The target was a putative fimbrial usher from Klebsiella pneumoniae, possibly a single domain of it. The site was a patch of strands and adjoining loops, and the binder was a 112-residue nanobody.

Target sequence: MSNFWGAVHPTRGAIVRAEYKTAIGHRVLMTLTRPGGKPVPFGAMASLLKSEENASIVGDGGEVLLSGLPQKGTLQVKWGNGQGQETTCRADYIAHKSAGASGLWNATSVCQ

Starting nanobody: EVQLVESGGGLVQAGGSLRLSCVASGITVKNRGLAWYRQPPGNERDWVATIARAETKYADSVKGRFTVSRDNAKNTLYLQMNSLEPEDTATYYCWDFFEDIWGQGTLVTVSS

Backbone model:
Amino acid sequence: MSNFWGAVHPTRGAIVRAEYKTAIGHRVLMTLTRPGGKPVPFGAMASLLKSEENASIVGDGGEVLLSGLPQKGTLQVKWGNGQGQETTCRADYIAHKSAGASGLWNATSVCQ
Amino acid sequence: EVQLVESGGGLVQAGGSLRLSCVASGITVKNRGLAWYRQPPGNERDWVATIARAETKYADSVKGRFTVSRDNAKNTLYLQMNSLEPEDTATYYCWDFFEDIWGQGTLVTVSS
Repeated sequence: MSNFWGAVHPTRGAIVRAEYKTAIGHRVLMTLTRPGGKPVPFGAMASLLKSEENASIVGDGGEVLLSGLPQKGTLQVKWGNGQGQETTCRADYIAHKSAGASGLWNATSVCQ
Repeated sequence: EVQLVESGGGLVQAGGSLRLSCVASGITVKNRGLAWYRQPPGNERDWVATIARAETKYADSVKGRFTVSRDNAKNTLYLQMNSLEPEDTATYYCWDFFEDIWGQGTLVTVSS
């Protein structure tokens, strides 16, 4: 068993926060739709607003798995459009724990 | 100043291969959310592939033929294109999710 604090960081105190980072957030399976009910496009990218770390790629049906999320927050979602510009929307979410033992949380949100 | 510069386009026979480069400055490509798009002549810009950290996704039309990778030492994103078809003819653009920056594009022409 290696659960004591000193063993991992005796010489790198600035990195000791790694254990706290792994305990901060949730794995959330997010289902993102646009106004009118269409899913956010496959291949779009989503992250917490103003964060580069939790970015993930939207799959089929507007589904995206994000790690390290707070139970509620705001996502920034972007994809390129046909005019050489990007489409951006924001999705406020509240995640709920999934049934079962997976440790997965779920949220559905409209991105607008 | 943030810039993305694509290169490596040219004329290639159907069935051939080509590797495109997107050299970044002002941002770091490591773990960055980046994408490739293409604009066929007279058409809208279409999504090709997205990379975020270690995750990649591809449009169905290029899956199995195209591969996105990055070289962190050269701060460069690559698009390896194999088994090229005339329908792959387009100007190819790289795009940065967080800064909303596009490159100027590189033209790929696939002849039959």

All structures were modeled, and the effects on binding are estimates that no experiment has tested. Residues are numbered sequentially along each chain, not by an antibody scheme.

The target offered hydrophobic side chains at Phe42, Met45 and Ile57, an acidic loop from Ser51 to Ala55, and a glycine-rich stretch from Lys78 to Glu86. The starting nanobody met them mainly through its CDR2 and CDR3 loops and its framework. Each variant was made from, and compared with, the best design up to that point, called the reference.

Phe97Gly removed a CDR3 ring that lay against target Met45, Ala46, Ser47 and Lys78. Once this substitution was made, the binder was predicted to bind more tightly, and the variant became the reference. Gly97 kept only the backbone hydrogen bond to target Lys78, and binder Asp100 lost its salt bridge to that lysine. A gain despite lost contacts suggested that the rigid ring had fitted poorly.

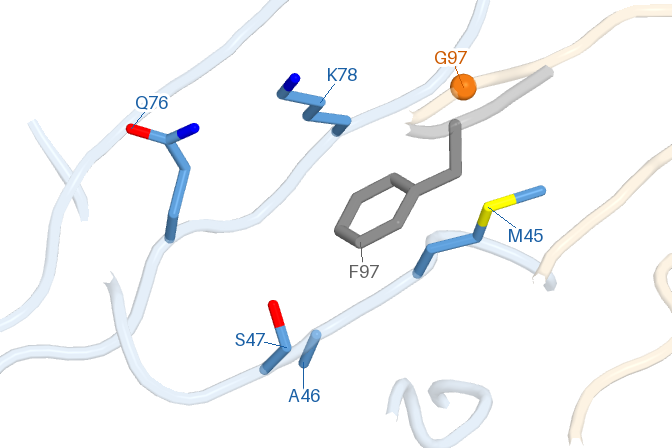
Phe97Gly beside target Met45, Ala46, Ser47 and Lys78, with the old residue in gray, the new one in orange and the target's residues in blue. These views use one predicted model apiece and draw its polar contacts as dashes; the text goes by what most predictions agree on, which may be fewer bonds.

Ile51Val shortened a CDR2 residue that only grazed target Ile57. Its predicted effect was to leave binding about as it was, and the reference stood. Valine made the same marginal contact, so the missing methyl group probably mattered little to the interface.

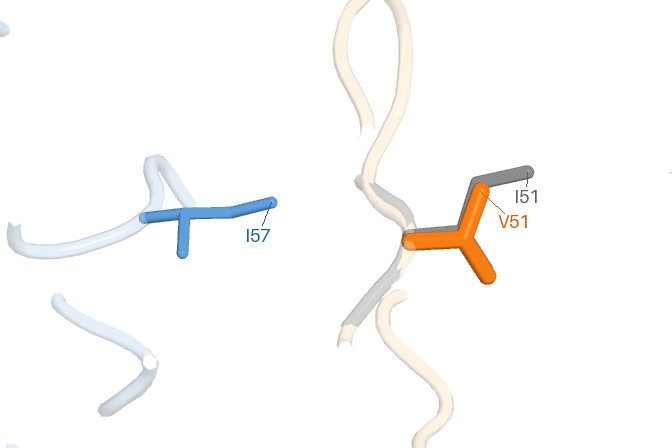
Ile51Val next to target Ile57.

Ala52Phe put an aromatic ring in CDR2 where a methyl group had rested on target Ile57. In the model, this variant seemed to bind far less strongly than the reference, and it was dropped. Phe52 touched target Ala55 as well as Ile57, and binder Glu55 gained a hydrogen bond to target Ser56. These added contacts did not explain the loss, though the ring may have been too bulky for the space.

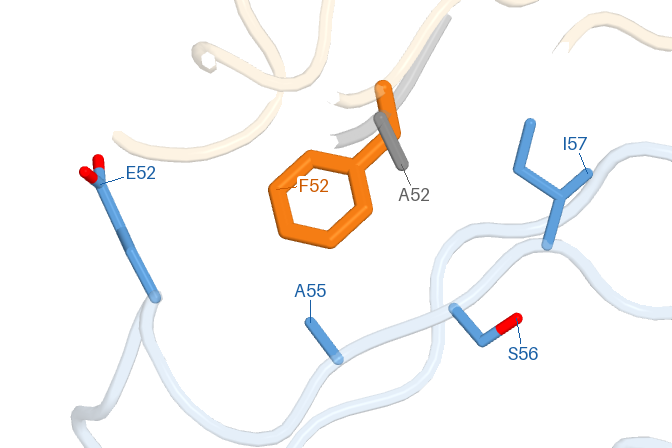
Ala52Phe with target Glu52, Ala55, Ser56 and Ile57.

Ala52Val and Phe98Trp came together, replacing the same alanine on target Ile57 and a CDR3 phenylalanine that lay against target Glu52. This form of the binder was predicted to grip more tightly, and both substitutions were carried forward. Val52 covered target Ala55 and Ile57, while Trp98 spread along target Lys50, Ser51 and Glu52 and kept a backbone hydrogen bond to Lys78. Binder Glu55 again gained its bond to target Ser56. Modestly larger side chains may have filled the interface better, but neither could be credited alone.

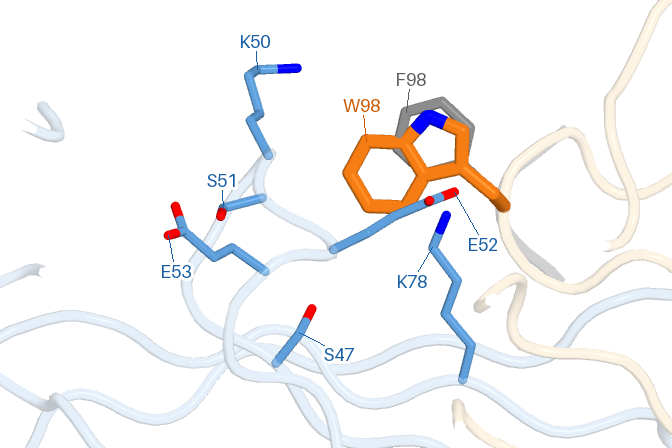
Phe98Trp with target Lys50, Ser51, Glu52 and Lys78.

Trp95Phe shrank a CDR3 aromatic that contacted target Met45, Lys78, Trp79 and Glu86. With it in place, the binder was expected to bind far more loosely, so Trp95 stayed. Phenylalanine reached only target Met45 and Glu86, and a restored salt bridge between binder Asp100 and target Lys78 did not compensate. The indole's reach may have mattered in this reference, where binder position 97 had no side chain.

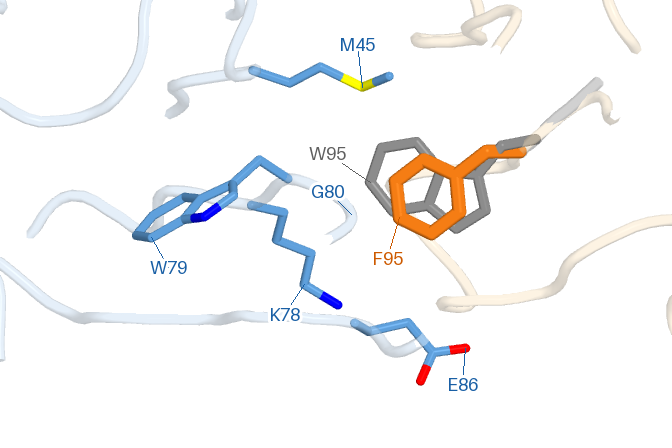
Trp95Phe among target Met45, Lys78, Trp79 and Glu86.

Arg53Ile replaced a CDR2 arginine that hydrogen-bonded to the backbone of target Glu53. What it did to predicted binding was weaken it greatly, and it was not kept. The variant could not be placed reliably on the target, so its contacts were unknown. An isoleucine side chain offers neither hydrogen-bond donors nor positive charge, both of which plausibly suited the acidic loop.

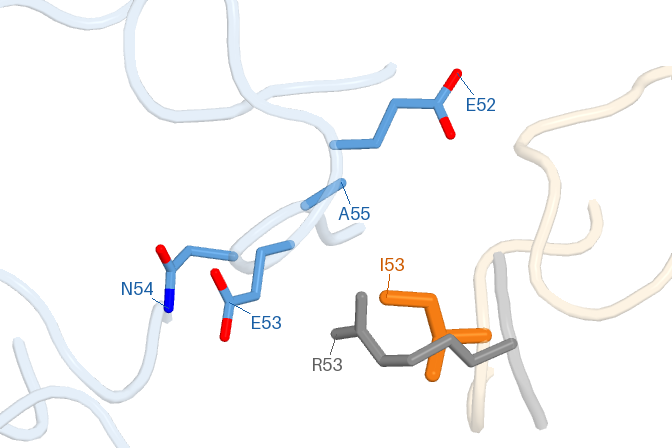
Arg53Ile, laid onto the reference pose, beside target Glu52, Glu53, Asn54 and Ala55.

Thr50Gln and Tyr58Met were paired in CDR2. Thr50 had hydrogen-bonded to the backbone of target Gly43 and nestled against Met45 and Ile57, whereas Tyr58 only brushed target Phe42. The doubly substituted binder was computed to grip far less tightly and was set aside. No dependable model of the complex emerged. Losing the short, well-connected threonine was a plausible cause, but the two substitutions were never separated.

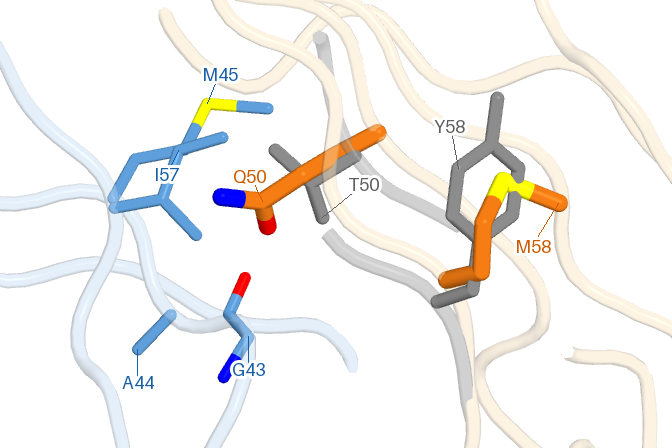
Thr50Gln and Tyr58Met, laid onto the reference pose, with target Gly43, Met45 and Ile57.

Thr56Ile exchanged a polar CDR2 residue at the very edge of target Ile57 for a hydrophobic one. This form was predicted to grip about as tightly, leaving the reference unchanged. The new side chain also made only glancing contact there, so its extra hydrophobic surface probably went unused.

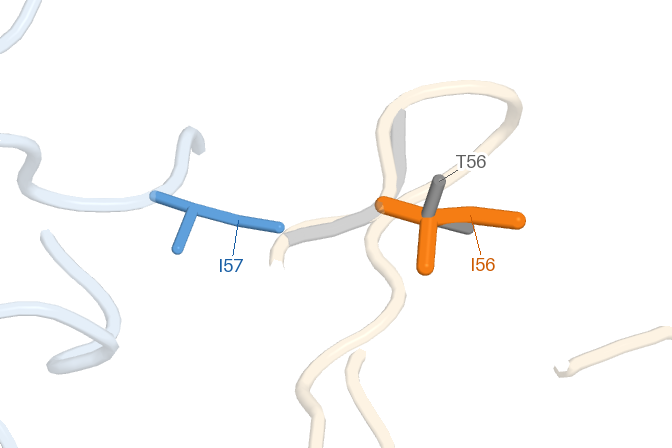
Thr56Ile near target Ile57.

Lys57Val shortened a CDR2 side chain that stretched across target Phe42, Ile57, Val58 and Gly59. Once valine was introduced, the binder was predicted to bind more loosely, and lysine was retained. Val57 still met target Phe42 and Ile57 but no longer reached Val58 or Gly59, while binder Glu44 gained a hydrogen bond to target Gln83. The lysine's long hydrocarbon stem apparently supplied packing that a short, branched residue could not.

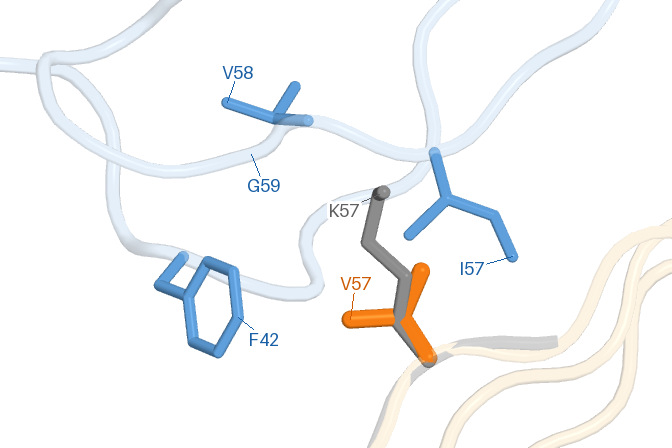
Lys57Val against target Phe42, Ile57, Val58 and Gly59.

Val52Lys placed a long, charged side chain where valine sat on target Ala55 and Ile57. Its computed effect was to weaken binding sharply, so Val52 remained. The model gave no trustworthy placement for this variant. As with phenylalanine at this position, size was a likely problem, perhaps compounded by the cost of burying a charge against nonpolar groups.

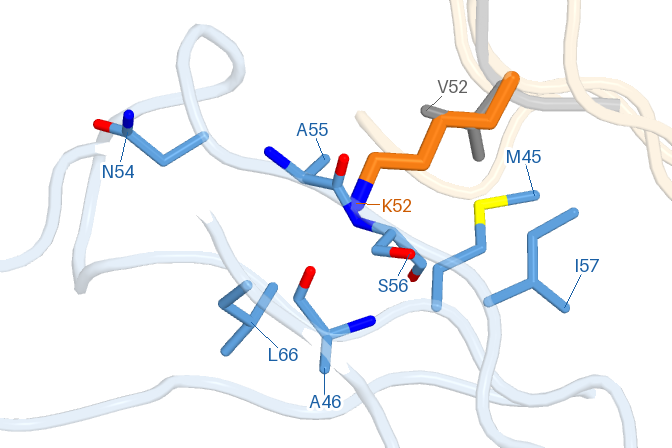
Val52Lys, laid onto the reference pose, with target Met45, Ala55, Ser56 and Ile57.

Gly97Leu returned a side chain to a position whose only contact was its backbone hydrogen bond to target Lys78. By prediction, this variant seemed to bind more strongly than the reference, and it took over that role. Leu97 kept the bond and settled against target Met45. Nearby packing shifted: binder Val52 now touched that methionine, binder Thr50 and Trp95 left it, and Trp95 traded target Lys78 for Gly80. Leucine probably covered the methionine without the awkward fit of the original ring.

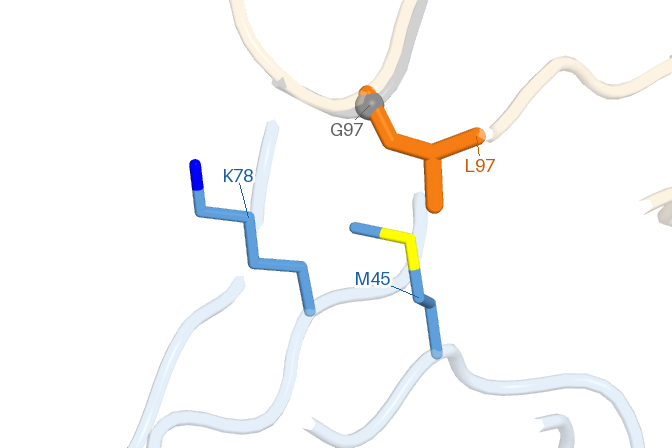
Gly97Leu with target Met45 and Lys78.

Asp100Met removed a CDR3 carboxylate that lay against target Glu86, close to a like charge. The methionine form was predicted to grip far less tightly and was discarded. Met100 still touched target Glu86, and relieving the apparent repulsion might have been expected to help, so the contacts did not explain the result. The negative charge may have been useful near target Lys78, although this reference showed no salt bridge there.

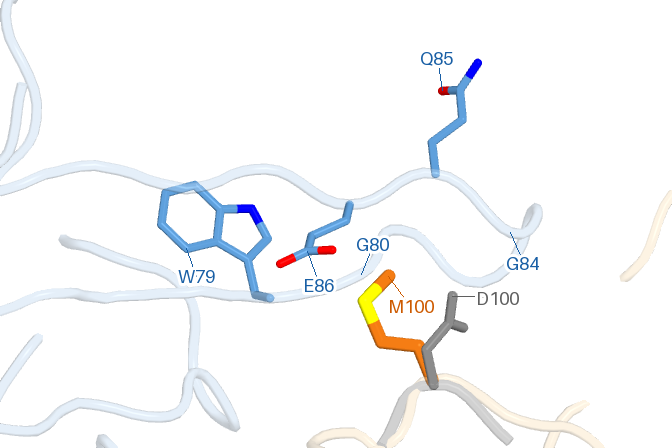
Asp100Met, with the old binder laid onto the new pose, near target Trp79, Gly84, Gln85 and Glu86.

Arg53Thr replaced an arginine that by now hydrogen-bonded to the backbone of target Glu52, Glu53 and Ala55. With threonine in place, the binder was expected to bind far more loosely, and Arg53 stayed. As with isoleucine, the binding orientation was left uncertain. Polarity alone thus appeared insufficient, and the loop probably called for arginine's reach, its charge or both.

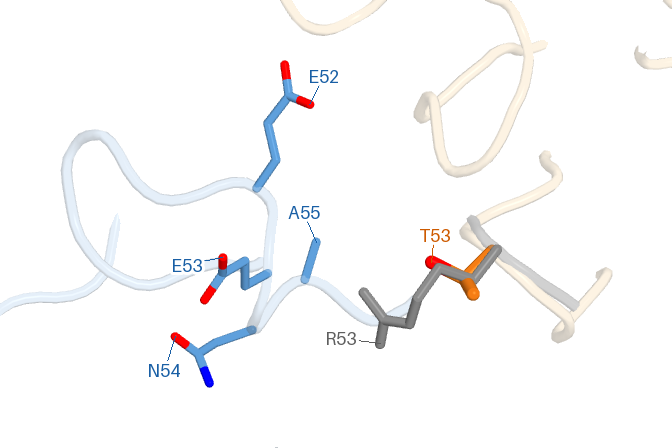
Arg53Thr, laid onto the reference pose, beside target Glu52, Glu53, Asn54 and Ala55.

Trp95Leu removed the indole, which in this reference rested on target Trp79, Gly80 and Glu86. What it did to modeled binding was leave it essentially as it was, and the reference kept its tryptophan. Leu95 only skimmed target Gly80 and Glu86, while binder Trp102 picked up contacts with target Gly80 and Gln85. That compensation, or Leu97 having taken over target Met45, might explain the contrast with Trp95Phe. The two variants came from different references, so they did not show that leucine suited the position better than phenylalanine.

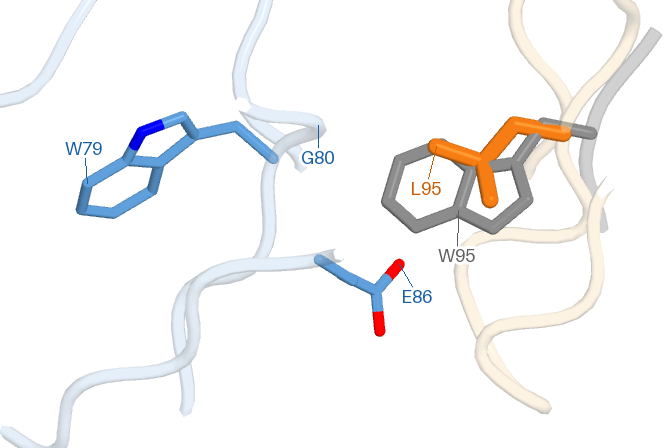
Trp95Leu with target Trp79, Gly80 and Glu86.

Asp100Trp put a large aromatic in place of the aspartate beside target Glu86. In the model, the variant appeared to bind far less strongly than the reference, and it was not carried forward. Trp100 lay against target Lys78, Trp79 and Glu86 and hydrogen-bonded to the last. However, binder Leu97 lost its backbone bond to target Lys78, binder Arg53 its bond to target Glu52, and binder Arg45 its contact with target Gly84. Besides removing the charge, the indole may have shifted the binder out of register.

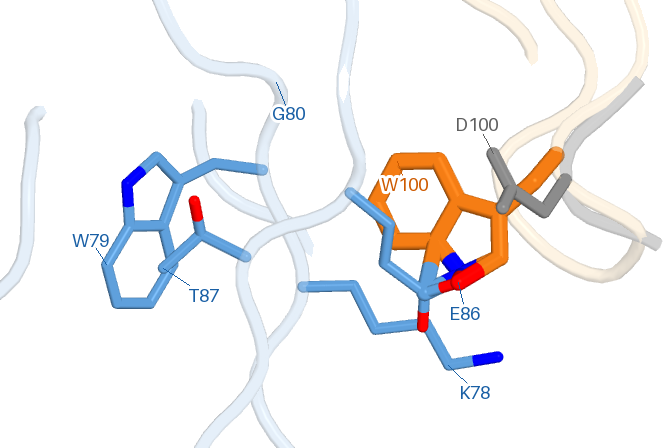
Asp100Trp among target Lys78, Trp79, Gly80 and Glu86.

Ile51Val and Asp100Gln together altered the residue grazing target Ile57 and the aspartate next to target Glu86. This form was computed to grip far less tightly, so the reference held. Val51 remained marginal. Gln100 touched target Lys78 and Glu86 and hydrogen-bonded to Thr88 and the backbone of Thr87, but binder Leu97 again lost its bond to target Lys78. Since Ile51Val alone had been neutral in an earlier reference, replacing the aspartate was the likelier cause.

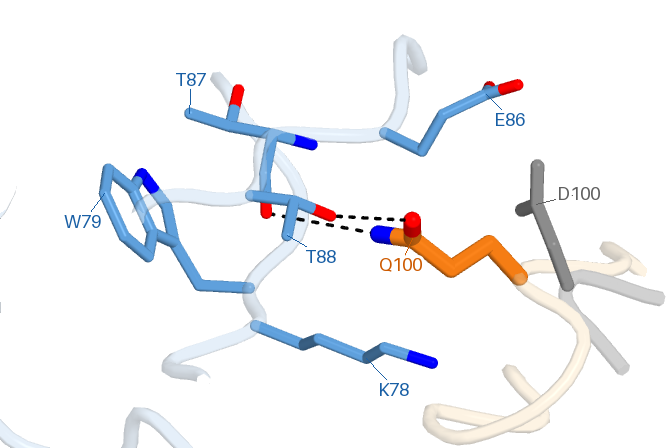
Asp100Gln with target Lys78, Glu86, Thr87 and Thr88.

Trp98Arg exchanged an indole lying on target Met45, Ser51 and Glu52 for a positive side chain. Once it was made, the binder was predicted to bind more loosely, and Trp98 was kept. Arg98 formed a salt bridge with target Glu52 and a backbone hydrogen bond to Lys78, but gave up target Met45 and Ser51. Binder Arg32 also lost its own bridge to that glutamate. The variant apparently swapped one ion pair for another while sacrificing packing.

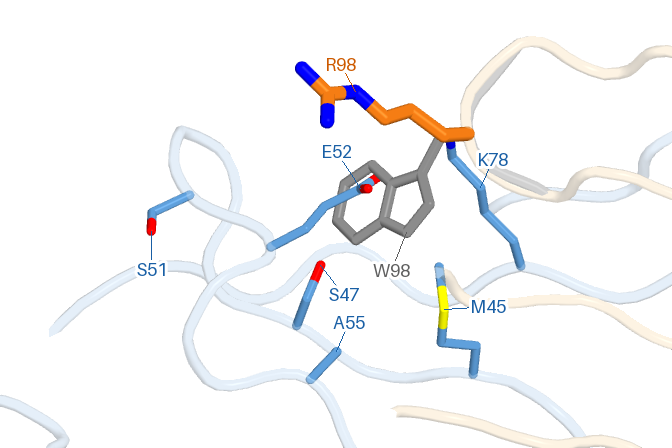
Trp98Arg with target Met45, Ser51, Glu52 and Lys78.

The best design overall was the reference established by Gly97Leu. It differed from the start by Ala52Val, Phe97Leu and Phe98Trp, and it was predicted to bind far more strongly, with a confidently modeled interface.

Final nanobody: EVQLVESGGGLVQAGGSLRLSCVASGITVKNRGLAWYRQPPGNERDWVATIVRAETKYADSVKGRFTVSRDNAKNTLYLQMNSLEPEDTATYYCWDLWEDIWGQGTLVTVSS

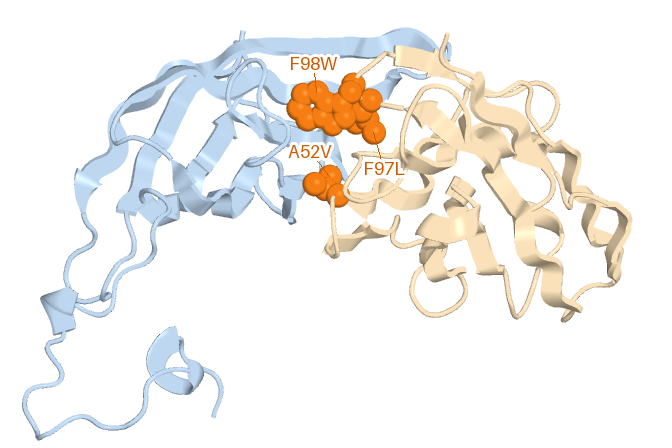
The whole final complex, with the target in pale blue, the binder in pale orange and the side chains of binder Val52, Leu97 and Trp98 as orange spheres.

The predictions favored nonpolar side chains of well-matched size around target Met45, Ala55 and Ile57: a compact valine at binder position 52 and leucine at 97, with a broad aromatic at 98. They also favored the long side chains of binder Arg53, which bonded to the acidic loop's backbone, and binder Lys57, which lay across target Phe42 and Ile57 through Gly59. Aspartate was preferred at binder position 100 despite its acidic neighbor. Binder positions 51 and 56 tolerated the changes tried, and 95 accepted leucine with Leu97 present.

The rest of the modeled interface came from binder Arg32 pairing with target Glu52, binder Thr50 and Glu55 bonding to the target's strands, and framework Trp47 covering target Phe42 and Gly43. Framework Tyr37, Glu44, Arg45 and Trp102 held the target's glycine-rich stretch. None of these was varied alone. The predictions argued against bulky or long, charged residues at binder position 52, shorter ones at 53 or 57, phenylalanine at 95 or 97 in the backgrounds tried, arginine at 98, and giving up Asp100, even for a residue that made more contacts.